# A nanobody against a CRP-like cAMP-binding protein, one mutant at a time

The target was a CRP-like cAMP-binding protein from Actinomycetes. The site consisted of a group of β-strands bearing both hydrophobic and charged side chains, together with nearby loops and part of the N-terminal region.

Target sequence: MPIAAFGDHAPGSSHTVRDREPTAMPLPGLLSRLQLFRGLTPDQLRAVAAGCRFVALDRGEIVFHQGDPVRGFFFVLRGQVQITVSTPDGARKVMEIIREGEGFGEAVVFEGIDYPVTATALARTELLAVSSAAVLGLLDRDPGFARRMLANMAGRLRGLVQDVKSYSLRSSAQRVVGLLLSEAEAYGTPRGEVRLPARKQVLASRLNLAPETFSRVLHDLSADGLISVDGHRITLHDVPRLAARLE

Starting binder, a 124-residue nanobody (VHH): QVQLVESGGGLVQAGDSLRVSCAGSGFDFRRHLLGWFRQAPGKEREFVASILTSGLTFYADSVRGRFTISRDNAESMMYLQMNSLKPEDTAVYYCAAERVPNASGGFTGEEYYWGQGTQVTVSS

Predicted structure:
Amino acid sequence: MPIAAFGDHAPGSSHTVRDREPTAMPLPGLLSRLQLFRGLTPDQLRAVAAGCRFVALDRGEIVFHQGDPVRGFFFVLRGQVQITVSTPDGARKVMEIIREGEGFGEAVVFEGIDYPVTATALARTELLAVSSAAVLGLLDRDPGFARRMLANMAGRLRGLVQDVKSYSLRSSAQRVVGLLLSEAEAYGTPRGEVRLPARKQVLASRLNLAPETFSRVLHDLSADGLISVDGHRITLHDVPRLAARLE
Amino acid sequence: QVQLVESGGGLVQAGDSLRVSCAGSGFDFRRHLLGWFRQAPGKEREFVASILTSGLTFYADSVRGRFTISRDNAESMMYLQMNSLKPEDTAVYYCAAERVPNASGGFTGEEYYWGQGTQVTVSS
Repeated sequence: MPIAAFGDHAPGSSHTVRDREPTAMPLPGLLSRLQLFRGLTPDQLRAVAAGCRFVALDRGEIVFHQGDPVRGFFFVLRGQVQITVSTPDGARKVMEIIREGEGFGEAVVFEGIDYPVTATALARTELLAVSSAAVLGLLDRDPGFARRMLANMAGRLRGLVQDVKSYSLRSSAQRVVGLLLSEAEAYGTPRGEVRLPARKQVLASRLNLAPETFSRVLHDLSADGLISVDGHRITLHDVPRLAARLE
Repeated sequence: QVQLVESGGGLVQAGDSLRVSCAGSGFDFRRHLLGWFRQAPGKEREFVASILTSGLTFYADSVRGRFTISRDNAESMMYLQMNSLKPEDTAVYYCAAERVPNASGGFTGEEYYWGQGTQVTVSS
């Protein structure tokens, strides 16, 4: 039985084999399900897979330290990773929590800079580590790979922009609804009335909103049938539905 | 010393079920990707199933839905439950363990171990 051949098996007792057959798992299938690698050909997936490794960390173990030379980027297969930055005074600021199915570190690899943050496992975590050398090498020699990577990154950017817009709008609406409910006089029914205590510009400022945003939220609530606006008087038509917006 | 020992092989009829086991010793089972491979006479060794340190599982298409891999880290055991066996499943079944390094060793060389194998024969 040939033990020395790459990709071979070992009969009998266990032994250590290096620079030999790849892992006991078919990485191309896993990689094709990750957003960054969608649409790659089987050959491209195999080339990326050759530069991939699994990494397992216990709670509190460090993936990389701020300032470390870039080695690659990662996808969380299980667990969670905390991203922190150390300030000059020694304080640590949490920047982000990376959850299952998400990646981190790809921007650092493409920019070619040292890691600007520290990544720490928050629980038992398993990562797929993708070598920077493998990916950058493919970018240099395979324009189709480069185009697909750009398309996938652009898609992710578009998604993030939409998420920010949605969060900002809901947060603004929650601030206005909160004001209306706090100022409301209840009459023992699902309806209420609010007399605004100040001009619209002042209230918007208090809520850290542009006056236009404040007005737009009121308009949207009125269009949904939840309120009616008459000068400084606002009628709340369905307080339970309005309150549900705070959740 | 590091050892992987398979057991539970045997002769069964097509359609039967069989469970093979792999006992590990001499290393930290929790730190290893575990897997099953098989080799039929005159054929190359092929991947059957694997299970990550996290418990995530992967299967070859030829066995998906019929075979179930599992691990018991506390007992240092790995199992392969094989249901609806076919004559094509006849092979020597090998367990394998591959050390999964922490981040500091994440792009360095691999270490892995093989067992001696257990024969599974499925008659028609």

All structures here were computed, and each outcome reflects how a structure prediction model rated the interface, with nothing measured. Residues are numbered sequentially along each chain, without an antibody numbering scheme.

In the starting model, the binder's three complementarity-determining regions (CDRs) converged on target F54, through L33 in CDR1, L52 in CDR2 and V100 in CDR3. CDR2 also hydrogen-bonded to target E126, while the binder's framework residues F37 and F47 lay against target A24. Each mutant was built on and compared with the parent, meaning the best design at that point.

## T53P+E98L

Combining T53P in CDR2 with E98L in CDR3 decreased predicted affinity sharply. In the parent, binder T53 hydrogen-bonded to target R124 and E126, and binder E98 only grazed target T23 and A24. Proline removed the threonine's hydroxyl and backbone NH, while leucine removed a negative charge. The mutant could not be placed reliably on the target, and this comparison alone could not assign the loss to either substitution. The starting design remained the parent.

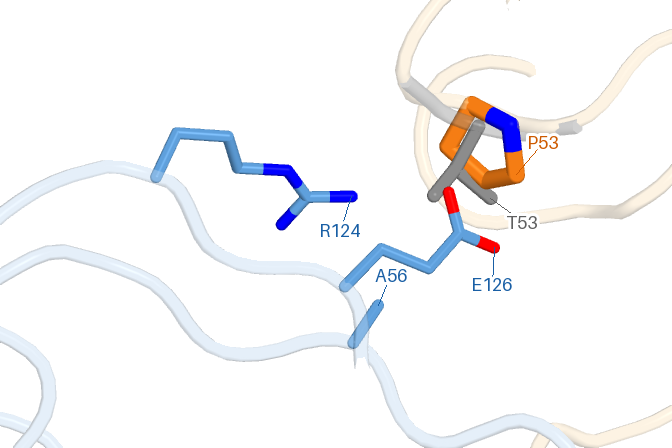
Close-up of binder T53P, with the old side chain in gray, the new one in orange, and target A56, R124 and E126 in blue. Dashes in these pictures mark polar contacts in a single prediction; the description keeps to bonds found in a majority of the models.

## Y113G

The CDR3 substitution Y113G ranked far lower than the parent and was dropped. Binder Y113 had rested against target S14, whereas the mutant had no dependable binding pose. Glycine both removes the aromatic ring and frees the backbone, so the cost may have come from loosening the end of CDR3 as well as from the missing contact.

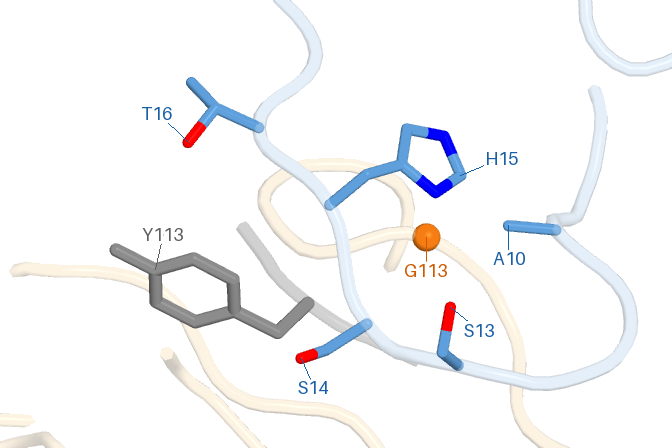
Binder Y113G, shown with target A10, S13, S14, H15 and T16.

## T53P

With T53P alone, computed binding went up. Binder P53 merely brushed target R124 and E126, giving up the threonine's hydrogen bonds. Elsewhere, binder F58 gained packing against target P26 and F54, and binder W114 reached target V17. Proline restricts the backbone, and it may have held CDR2 in a shape that seated the surrounding residues better.

This result also pointed to E98L, alone or in combination with the proline, as the problem in the earlier pair. T53P was carried forward.

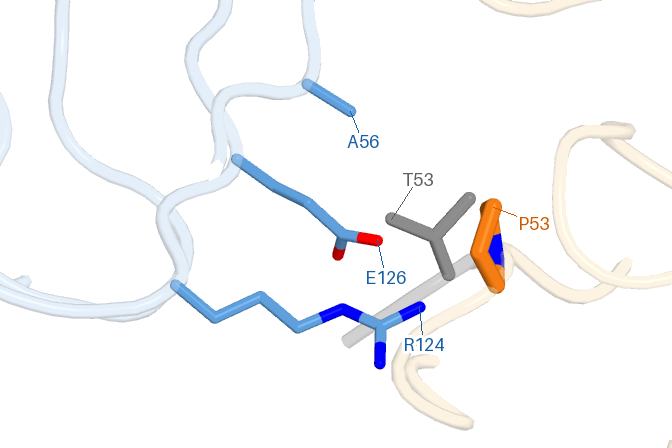
Binder T53P, shown with target A56, R124 and E126.

## F107A+G109F

The modelled interaction became much weaker with F107A+G109F in CDR3, and neither was kept. Binder F107 had covered a broad patch comprising target R53, R71, G72, A129, V130 and S131. Alanine held no lasting contact there, and binder position 109 had none as either glycine or phenylalanine. The pose shifted, with losses that included binder S54 against target R78. Emptying the aromatic ring's site was a plausible cause, although replacing the glycine could also have distorted the loop.

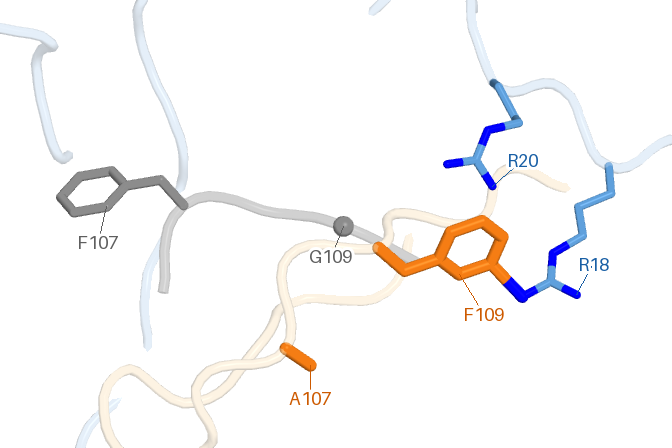
Binder F107A+G109F, shown with target R18 and R20.

## L52I

L52I in CDR2 was expected to give a far weaker binder, so leucine stayed. Binder L52 had packed against target F54 and E126, but the isoleucine mutant found no reliable placement. The two side chains have the same size, yet isoleucine branches closer to the backbone. The result suggested that this position depended on shape as well as hydrophobicity.

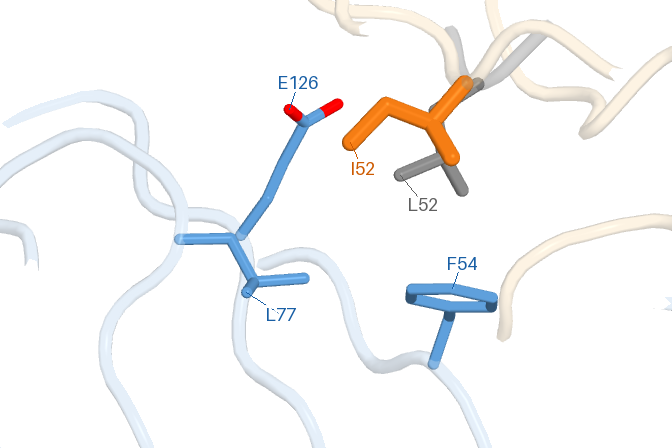
Binder L52I, shown with target F54, L77 and E126.

## L33N

Computed binding fell steeply with L33N in CDR1, leaving the parent unchanged. Binder L33 had offered a nonpolar surface to the ring of target F54. Asparagine is similar in size, but its amide is costly to bury without hydrogen-bond partners. That mismatch was a reasonable explanation, though the mutant's pose was too uncertain to confirm it.

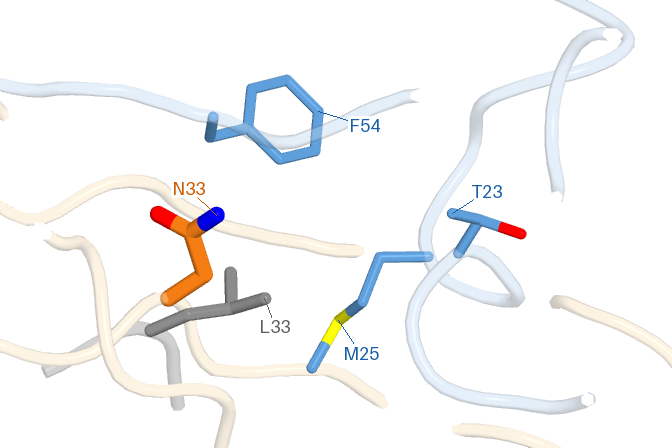
Binder L33N, shown with target T23, M25 and F54.

## L33S

L33S ranked far below the parent and was discarded. Where binder L33 had contacted target F54, serine offered only a short polar side chain, and no trustworthy pose emerged. Together with L33N, this suggested a need for hydrophobic packing at binder position 33.

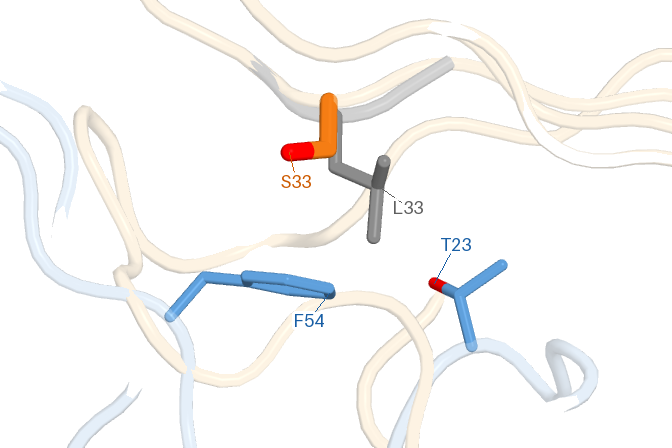
Binder L33S, shown with target T23 and F54.

## L52F

L52F caused a large decrease in predicted affinity and was not retained. The model could no longer settle on a pose, so there were no new contacts to compare with those of binder L52 on target F54 and E126. A rigid, bulkier ring may have crowded the space. As with isoleucine, hydrophobic character alone did not appear sufficient.

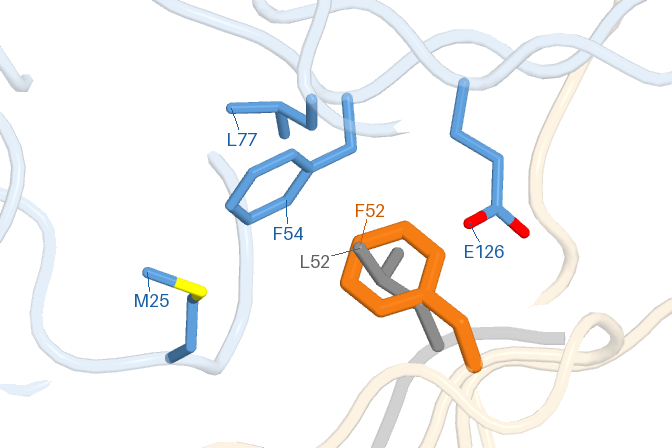
Binder L52F, shown with target M25, F54, L77 and E126.

## G109E+E110P

The CDR3 pair G109E+E110P strengthened the modelled interaction. Neither position touched the target consistently in the parent, although binder E110 had formed a salt bridge with target R53 in the starting design. In the mutant, binder P110 packed against target R53, and binder E109 lightly touched target I3 and R53.

Target R53 also gained a salt bridge with binder E98 and hydrogen bonds with the backbone of binder R99 and G105. These apparently outweighed the lost contacts of binder F47 with target A24 and binder A103 with target R71. Removing a glycine and adding a proline may have organized the loop around the arginine, but their separate contributions were unknown. Both joined T53P in the parent.

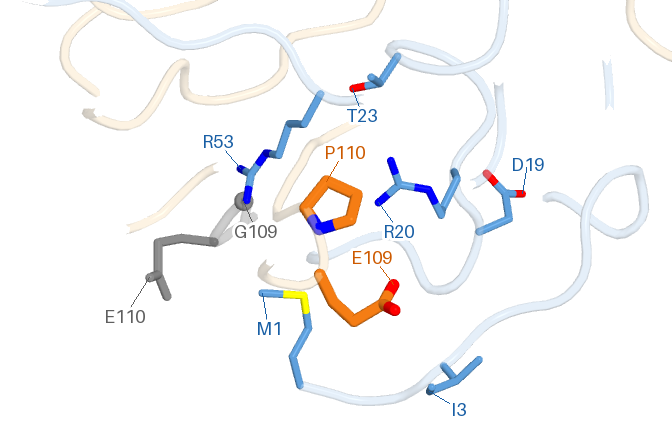
Binder G109E+E110P, shown with target M1, I3, D19, R20, T23 and R53.

## E98I+V100S

With E98I+V100S in CDR3, computed binding dropped greatly, and the parent stood. Binder E98 had supplied the salt bridge to target R53, and binder V100 had lain along target F54, V55 and A56. The mutant lacked a credible pose. Losing the charge, making a hydrophobic contact polar, or both could have been responsible.

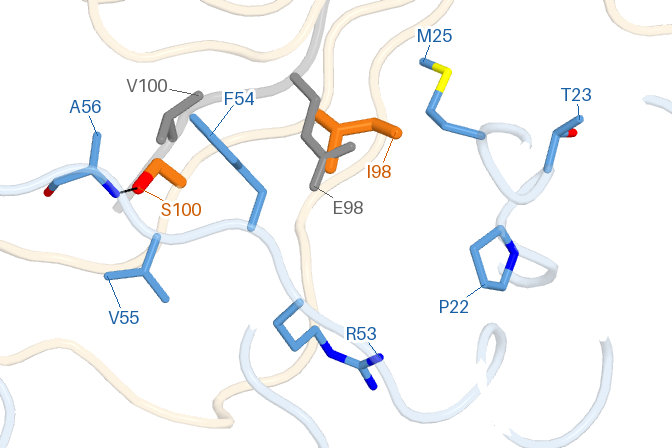
Binder E98I+V100S, shown with target residues including M25, R53, F54, V55 and A56.

## S50G+G105A

Pairing S50G in CDR2 with G105A in CDR3 decreased predicted affinity. Binder S50 had just grazed target P26, while the backbone of binder G105 had hydrogen-bonded to target R53. Neither replacement kept a stable contact. The pose moved, and binder R99 and T108 also lost hydrogen bonds to target R53. Alanine may have disfavored a turn that glycine allowed, though an effect of S50G could not be excluded. The pair was set aside.

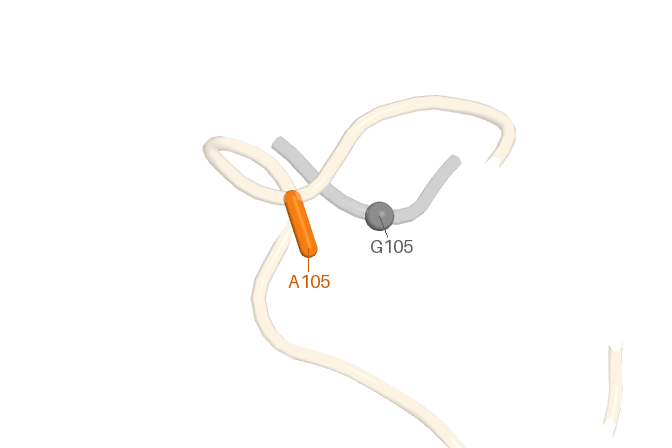
Binder G105A, with no target residue near enough to be drawn.

## P101L

The CDR3 mutant P101L ranked lower, so proline was retained. Binder P101 had packed against target R53 and shared a backbone hydrogen bond with target A56. Leucine preserved both, adding packing with target V55 and a backbone hydrogen bond with target F54. However, the pose shifted, separating binder A103 from target V63 and binder W114 from target V17, and breaking the bond from binder G105 to target R53. The local gains seemed to come at the expense of the wider fit.

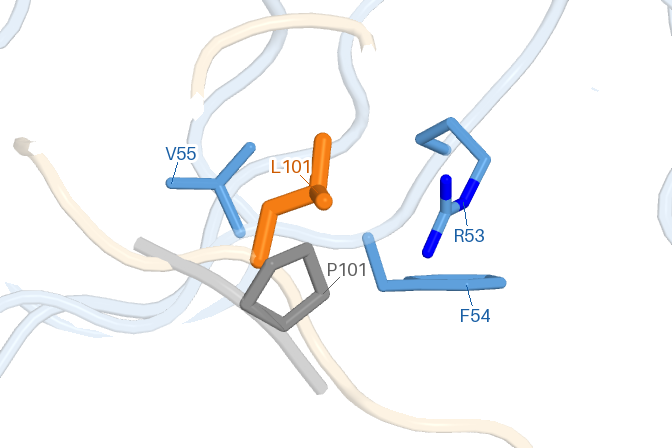
Binder P101L, shown with target R53, F54 and V55.

## Y112L

Y112L in CDR3 was expected to make a stronger binder. Binder Y112 had contacted target V17 and P22, whereas leucine, in a shifted pose, lay along target P22, T23, A24 and M25. Binder R45 gained packing with target P22, and binder F47 and F58 reached target P28. Binder G105 and W114 lost their respective contacts with target R53 and V17. The smaller aliphatic side chain probably suited this largely nonpolar loop and let it settle against the nanobody. Y112L entered the parent.

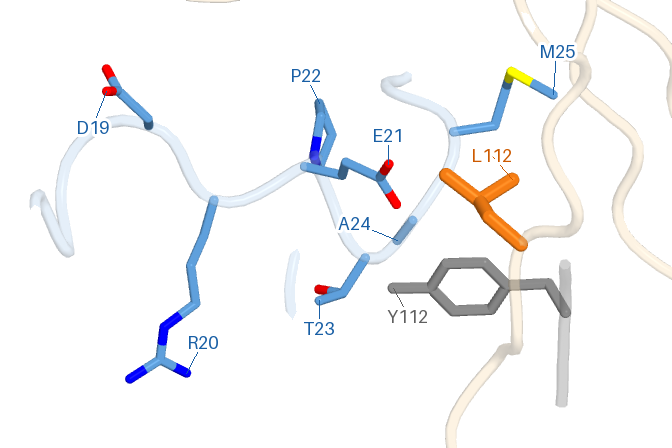
Binder Y112L, shown with target D19 through M25.

## L52N+F107Y

The modelled interaction weakened greatly with L52N in CDR2 plus F107Y in CDR3, and both were discarded. Binder N52 still packed against target F54 and now hydrogen-bonded to target E126. Binder Y107, however, met target R53 in place of the patch of R71, G72, F74, A129 and S131 that phenylalanine had covered. In the altered pose, binder P110 gained packing with target R53, but binder R99, T108 and E109 lost hydrogen bonds to it. The tyrosine hydroxyl may have fitted the old patch poorly, yet the earlier sensitivity of position 52 left L52N equally suspect.

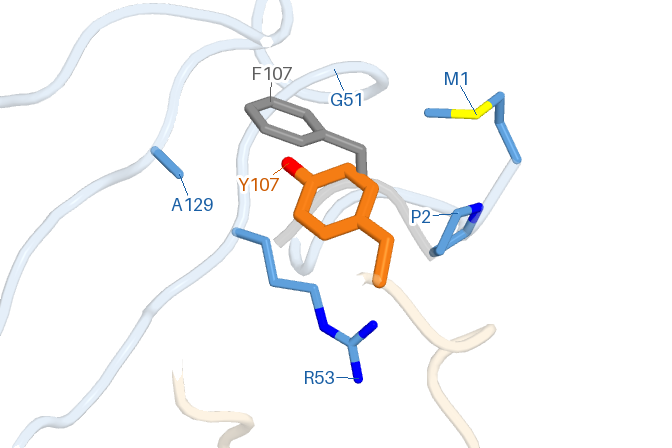
Binder F107Y, shown with target M1, P2, G51, R53 and A129.

## The final design: T53P+G109E+E110P+Y112L

The best design overall ranked far higher than the start and had a confidently predicted interface.

Final sequence: QVQLVESGGGLVQAGDSLRVSCAGSGFDFRRHLLGWFRQAPGKEREFVASILPSGLTFYADSVRGRFTISRDNAESMMYLQMNSLKPEDTAVYYCAAERVPNASGGFTEPELYWGQGTQVTVSS

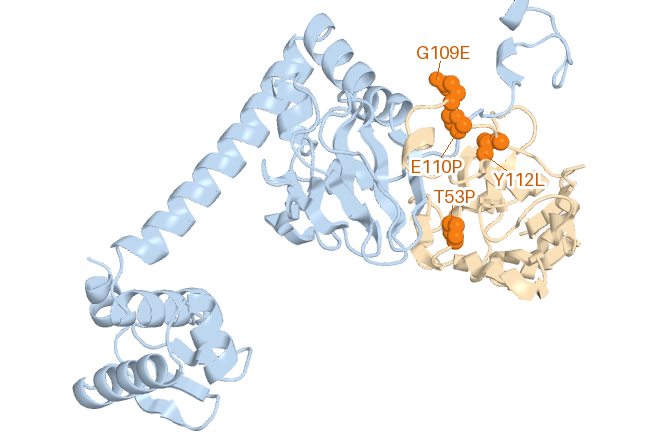
The whole final complex, with the target in pale blue, the binder in pale orange, and the side chains changed by T53P+G109E+E110P+Y112L as orange spheres.

## What the predictions favored

The predictions favored a hydrophobic cluster of binder L33, L52, F58 and V100 around target F54, with binder S54 hydrogen-bonding to target E126 nearby. In CDR3, they favored phenylalanine at 107 against the target patch around R71 and A129, and a loop shape that let binder R99, T108 and E109 hydrogen-bond to target R53. Leucine at binder 112 suited the target loop from P22 to M25, which binder F37, R45, E98 and W114 also engaged. Binder P53 and the E109/P110 pair probably helped through loop shape.

The changes to avoid in the binder, by these predictions, were polar residues at 33, isoleucine or phenylalanine at 52, leucine at 101 and glycine at 113. Keeping binder E98, V100, G105 and F107 also looked prudent, although that evidence came only from paired substitutions.